A phenylalanine, set between a glycine and an isoleucine on a strand, was the landmark of this site. It belonged to a putative dinitrogenase iron-molybdenum cofactor biosynthesis protein from Megalodesulfovibrio gigas, and our binder was a nanobody. None of these nanobodies was made or assayed, so every structure and outcome is a prediction.

Here is the target: MRVCLATYGDRMASLLENASELRFYESRAGELDSRGFIPMPRGGPSALAETLHAAGIRSLVCGAVAESYAEHLQRAGIRLSPWIAGNVDHVLEAWLANTLEKLTMPGRRRK

And the starting nanobody: EVQLQASGGGLVQPGGSLRLSCAASGITVSTYVMSWYRQAPGKQREVVATILPNGITSYQDSVEGRFTISRDMAKNTVYLQMNSLKPEDTAVYFCNAWSPASPGDDYWGQGTQVTVSS

This is the structural model for those sequences.
């Protein structure tokens, strides 16, 4: 399985649009492999979706994202795990364990 | 066998320009995600510029407007044109390739030193 994290330094970017890097990861048999990273592309959700598709990625974990931005990505076939906060290592652990919801920003958790 | 050979580094004064080259063999640069990274002494390696198979480019904020990544398909080579160089651009520069279609390890070139100093 492959995933992209939208990051700023060693943490999830608080706002998707302010990410400095897109970091790519692959999980095989529960093992995590880093698969490179690129600078965050400019040009809004259209450019981001094209970038992810060209990099062979269909899943994005990010922080805060506007509803219209998220809808654009979803219409472009990107599976979105939004409103996720924390250190990249903690987010990756939660992704591997399928527990990302536990890292959802306060006020955005579903109950 | 995949080989990436980076060249074109050197010593340049602030405000100067350099063009780095990454000559590839064993892969076709147009089907890979091609990136330039840099690493300054005591710092983590960082991505500077990327060109995707479909030609989309992206740049680190600190170099956007000054650096340009490009490809020459006939020479199977990726370039980094670096203009308006600053002392902060001093680093070893590496080219990197990975395939979005096939999972696996990425390929790294040897570094080329860029030094911006008066």
């Amino acid at each position: 399985m492959r995933v992209c994290l939208a990051t700023y330094g060693d943490r999830m970017a608080s706002l998707l649009e302010n990410a400095s890097e897109l970091r790519f990861y692959e999980s095989r048999a529960g093992e995590l492999d880093s698969r490179g990273f690129i600078p965050m592309p400019r040009g809004g959700p259209s450019a981001l979706a094209e970038t992810l598709h060209a990099a062979g990625i269909r899943s994005l974990v990010c922080g805060a994202v506007a509803e219209s931005y998220a809808e654009h990505l979803q219409r472009a076939g990107i599976r979105l795990s939004p409103w996720i906060a924390g250190n990249v290592d903690h987010v990756l652990e939660a992704w591997l364990a399928n527990t990302l919801e536990k890292l959802t920003m306060p006020g955005r958790r579903r109950k | 066998e995949v080989q990436l050979q980076a060249s074109g580094g050197g010593l340049v004064q602030p405000g100067g320009s350099l063009r780095l080259s990454c000559a590839a063999s064993g892969i076709t640069v147009s089907t890979y995600v091609m990136s330039w990274y840099r690493q300054a002494p005591g710092k983590q390696r960082e991505v500077v510029a990327t060109i995707l198979p479909n030609g989309i480019t992206s740049y680190q904020d600190s170099v956007e407007g000054r650096f340009t990544i490009s490809r020459d398909m006939a020479k199977n080579t990726v370039y980094l044109q670096m203009n308006s160089l600053k002392p902060e651009d001093t680093a070893v520069y590496f080219c990197n390739a990975w395939s979005p279609a096939s999972p696996g390890d990425d390929y790294w070139g040897q570094g080329t030193q860029v030094t911006v100093s008066s």

Numbering is sequential along each chain, with no antibody scheme. At the start, the nanobody's framework lay against target F37, its CDR2 against I38 and a neighbouring helix, and its CDR3 near R2 and R35. Mutations were always in the nanobody, and the residues they touched were the target's.

We began with D105E, at a CDR3 aspartate with no steady contact. Computed binding went up, and this became the running best. The longer glutamate just reached target R35, perhaps adding a weak attraction.

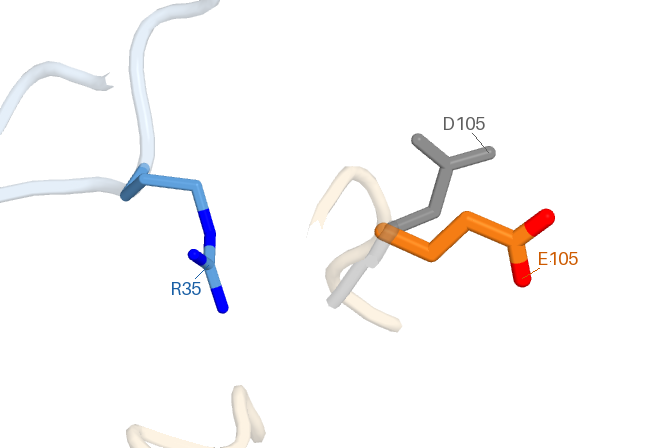
D105E beside R35, with the old side chain gray, the new one orange and target residues blue. In every panel, a dashed line is a polar contact in that particular model; only those that persist from model to model count as bonds in the text.

Next came I56V with G104N. I56, in CDR2, had packed on E50, while G104, in CDR3, had grazed E26, D33 and R35. The pair gave a predicted loss and was dropped. The pose shifted: valine met I38, asparagine held nothing, and nanobody Y37 let go of target F37. That rearrangement obscured the cause.

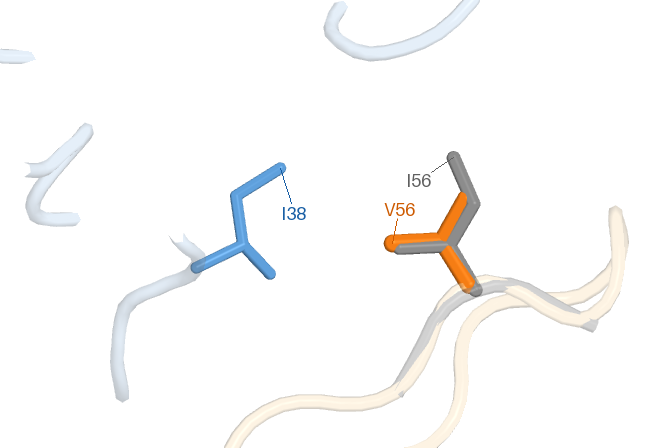
I56V near target I38, with the old binder laid onto the new pose.

Another variant combined S58G, W98Y and G104D. In CDR2, S58 had hydrogen-bonded to the P39 backbone and packed on P39 and P41. In CDR3, W98 had rested on F24 and R35, and G104 had its light contacts. The predicted gain was large, and all three were kept.

In a shifted pose, tyrosine packed on R2 and R35 and hydrogen-bonded to the A55 backbone, while aspartate made no steady contact. Glycine skimmed F37 to P39, possibly letting the nanobody settle differently along that strand. No single mutation could claim the credit.

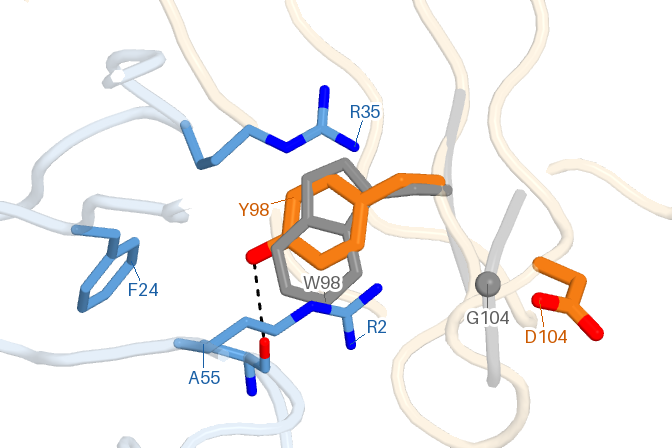
W98Y and G104D with target R2, F24, R35 and A55, the old binder laid onto the new pose.

Then I56P was paired with E105D. I56 now packed on I38, and E105 had no steady partner. This was a better predicted binder and became the running best. Proline stayed on I38 and the restored aspartate held nothing, so contacts explained little; proline may have steadied CDR2.

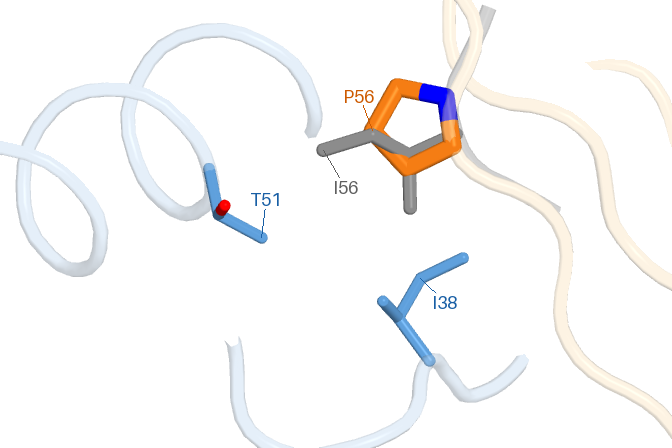
I56P beside target I38 and T51.

Y98L replaced the tyrosine that packed on R2, R35 and A55 and bonded to the A55 backbone. Computed binding stayed about level, and we kept tyrosine. Leucine still lay against both arginines, suggesting that packing mattered more than the hydrogen bond.

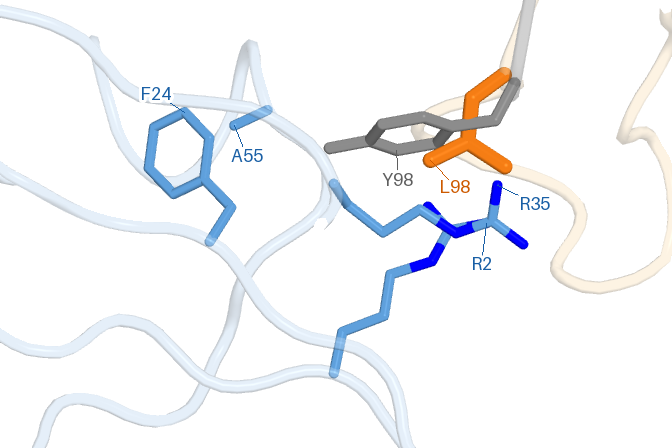
Y98L among target R2, F24, R35 and A55.

T57I, G58S and D104G came together. T57 and G58 had only brushed the strand around I38, and D104 had no steady contact. Computed binding went down sharply. Isoleucine still barely touched, serine bonded to the F37 backbone, and glycine's backbone bonded to E26 and R28. But nanobody V47 left S34 and G36, and L52 left A54, so the new bonds may have cost packing.

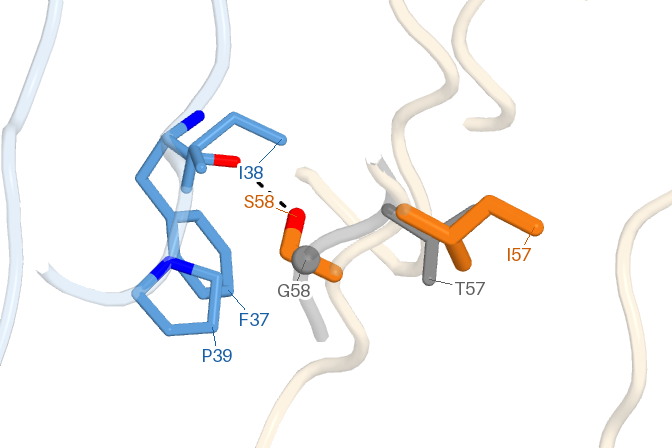
G58S and T57I along target F37, I38 and P39.

We then saw L52A with S99G. L52, in CDR2, had bridged I38 on the strand and A54 and A55 on the helix; S99, in CDR3, had a backbone hydrogen bond to R2. A large predicted loss followed. Glycine kept that bond, but alanine reached only I38, probably leaving the hydrophobic patch underfilled.

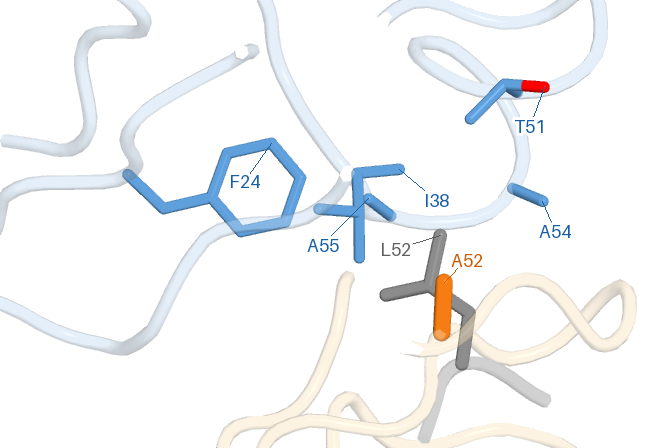
L52A facing target F24, I38, T51, A54 and A55.

P56F and D104P changed the proline on I38 and the aspartate without a partner. This was a much poorer predicted binder. Phenylalanine packed on I38 and P41, and the new proline on R2 and E26, yet nanobody L52 and P100 both lost A54. The additions may have drawn the loops off the helix.

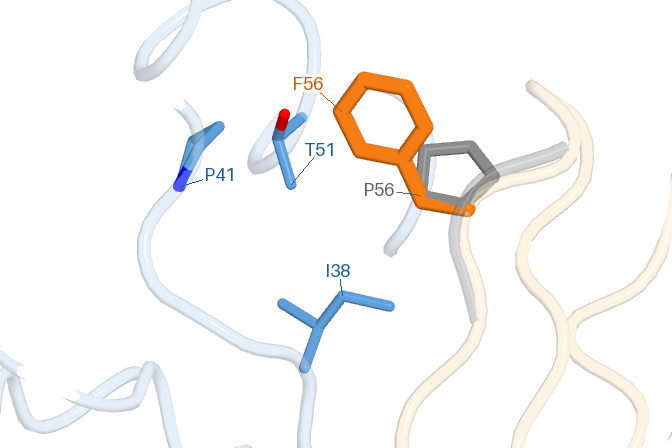
P56F near target I38, P41 and T51.

L52V and N54F, both in CDR2, altered the bridging leucine and an asparagine that grazed E50 and A54. Computed binding fell steeply. Valine kept all the leucine's partners, while phenylalanine found none. A looser fit or an exposed aromatic ring could have been responsible.

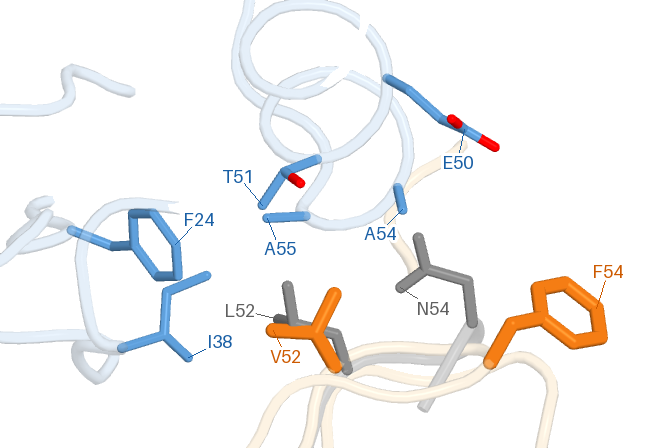
L52V and N54F with target F24, I38, E50, T51, A54 and A55.

P56L, G58P and Y98Q changed the proline on I38, the glycine skimming the strand and the tyrosine on the arginines. The predicted loss was large, but the model could not place this nanobody reliably, leaving no contacts to interpret.

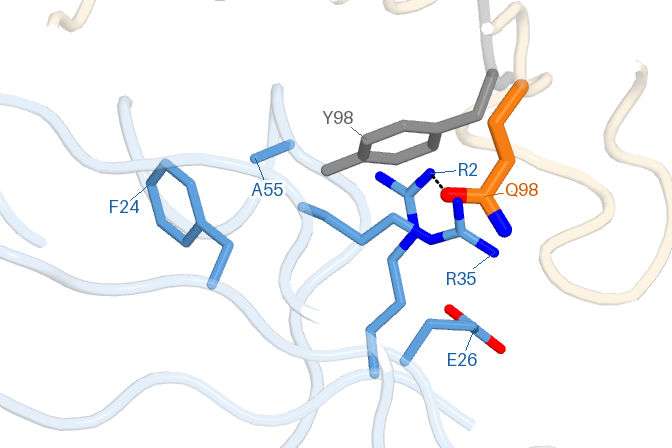
Y98Q with target R2, F24, E26, R35 and A55.

D106I replaced a CDR3 aspartate that formed salt bridges with R28 and R35. Predicted binding hardly moved, and aspartate stayed. Isoleucine packed on R35, so either packing compensated or the salt bridges were worth little, as is common near solvent.

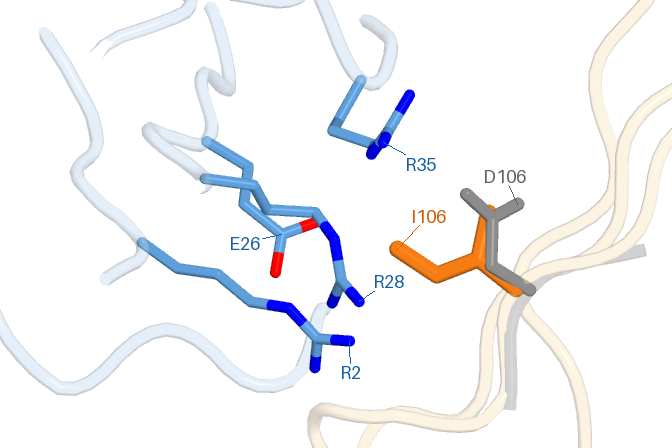
D106I with target R2, E26, R28 and R35.

L52W, S99T and P100S involved the bridging leucine and two residues whose backbones bonded to R2, with P100 also packing on A54. The result was a far poorer predicted binder. Tryptophan reached F24 and T51 but missed A54, and nanobody P56 lost I38. Threonine kept its bond, while serine bonded to the H53 backbone instead of R2. Crowding, or the lost anchor, may have been the cost.

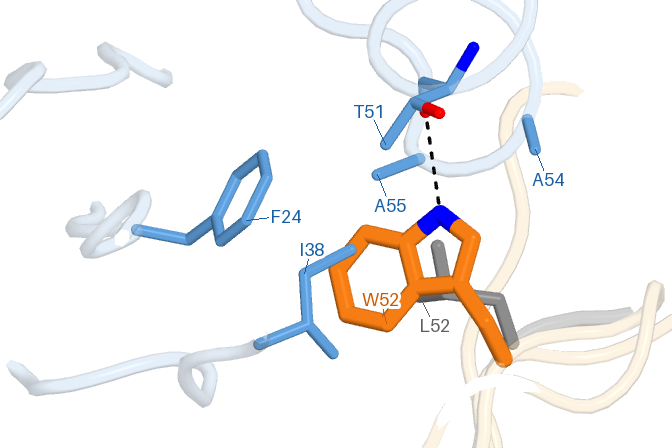
L52W among target F24, I38, T51, A54 and A55.

A101D changed a CDR3 alanine with no steady contact. Computed binding was essentially unchanged, and alanine stayed. Aspartate found no partner either, consistent with a position facing solvent.

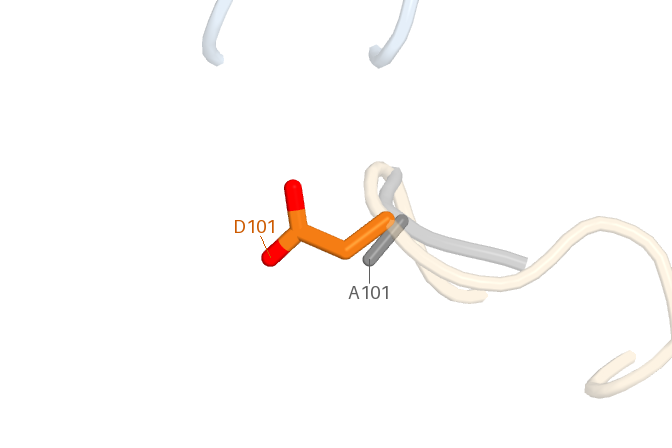
A101D, with no target residue close enough to draw.

S35G and S99N altered a CDR1 serine that brushed R35 and the serine bonded to R2. There was no clear predicted gain or loss, and neither was kept. Glycine touched nothing steadily, and asparagine preserved the bond, plausibly because it ran through the backbone.

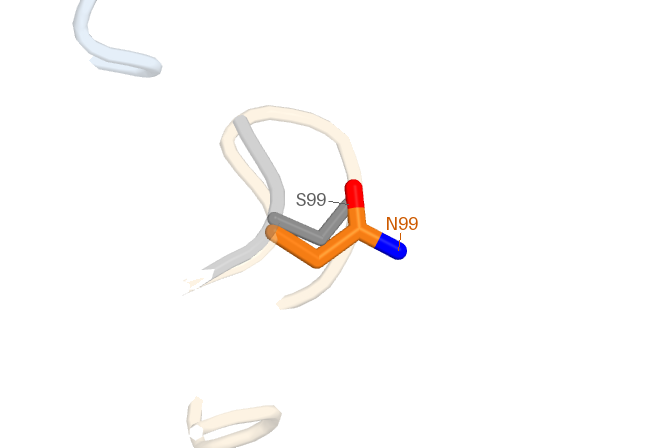
S99N, with no target residue close enough to draw.

Then came G58A, P100A and S102Y, at the glycine by the strand, the proline on R2 and A54, and a CDR3 serine grazing R2. Computed binding dropped heavily. The pose was too uncertain to tell us why.

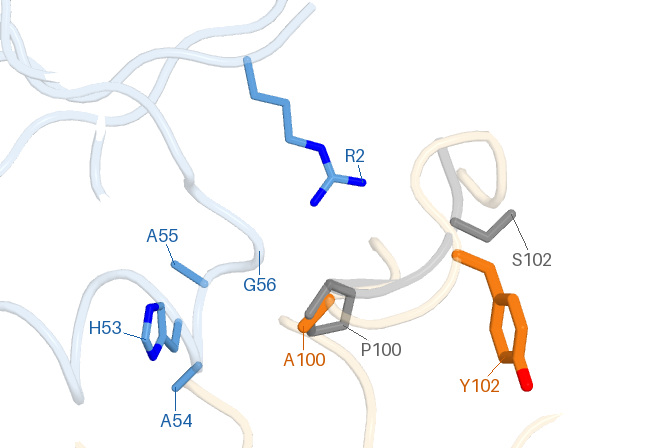
P100A and S102Y with target R2, H53, A54, A55 and G56.

N54D, P56I and P103D changed the asparagine near the helix, the proline on I38 and a CDR3 proline whose backbone bonded to R28. They brought a large predicted loss. D54 barely met A54, and isoleucine stayed on I38. D103 kept its bond and formed a salt bridge with R2, but sat close to acidic E26. Repulsion, looser loops or the packing that L52 and P100 lost on A54 could each have contributed.

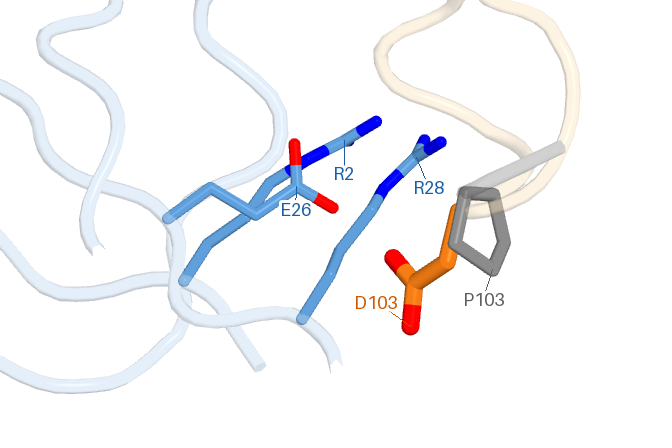
P103D among target R2, E26 and R28.

L52I, G58S and S99D acted on the bridging leucine, the glycine by the strand and the serine bonded to R2. Computed binding went far down. Isoleucine kept the leucine's partners, but aspartate lost R2. Serine again bonded to the F37 backbone as nanobody V47 left S34, hinting that a side chain at 58 disturbed the fit.

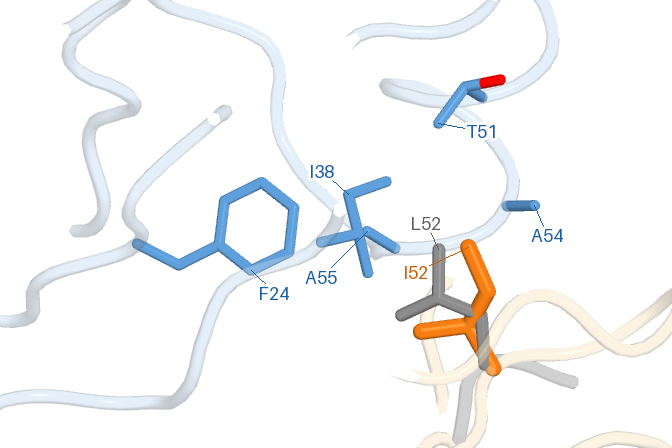
L52I facing target F24, I38, T51, A54 and A55.

The overall best therefore carried I56P, S58G, W98Y and G104D. It was a far better predicted binder than the start, with a confidently modelled interface.

Its sequence was: EVQLQASGGGLVQPGGSLRLSCAASGITVSTYVMSWYRQAPGKQREVVATILPNGPTGYQDSVEGRFTISRDMAKNTVYLQMNSLKPEDTAVYFCNAYSPASPDDDYWGQGTQVTVSS

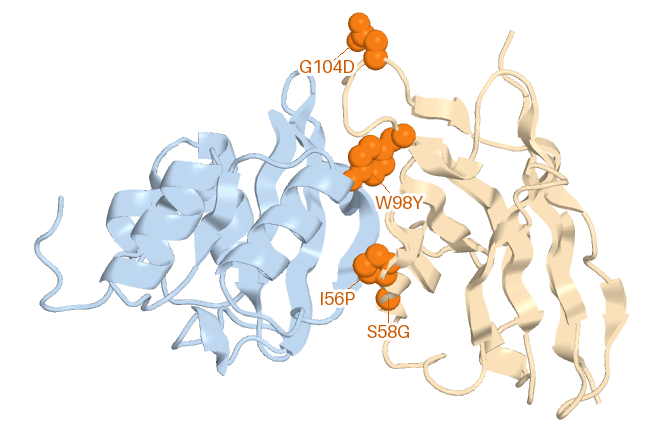
The final complex, with the target pale blue, the binder pale orange and side chains that differ from the start as orange spheres.

So what did this target want? Along its strand from S34 to I38, the predictions favored close contact from nanobody Y37, V47 and T50, with compact proline at 56 and glycine at 58. Across target I38, A54 and A55, they favored leucine at 52. Every variant replacing L52, P56 or G58 of the best design brought a large predicted loss, though always alongside other mutations.

Against target R2 and R35, they favored a side chain at 98 that could pack, with tyrosine and leucine about equal, and the backbones of 99 and 100 bonded to R2. Positions 101 and 106 each tolerated a change of charge. The things to avoid appeared to be shrinking or enlarging residue 52, adding a side chain at 58, and trading packing along the strand and helix for extra polar contacts.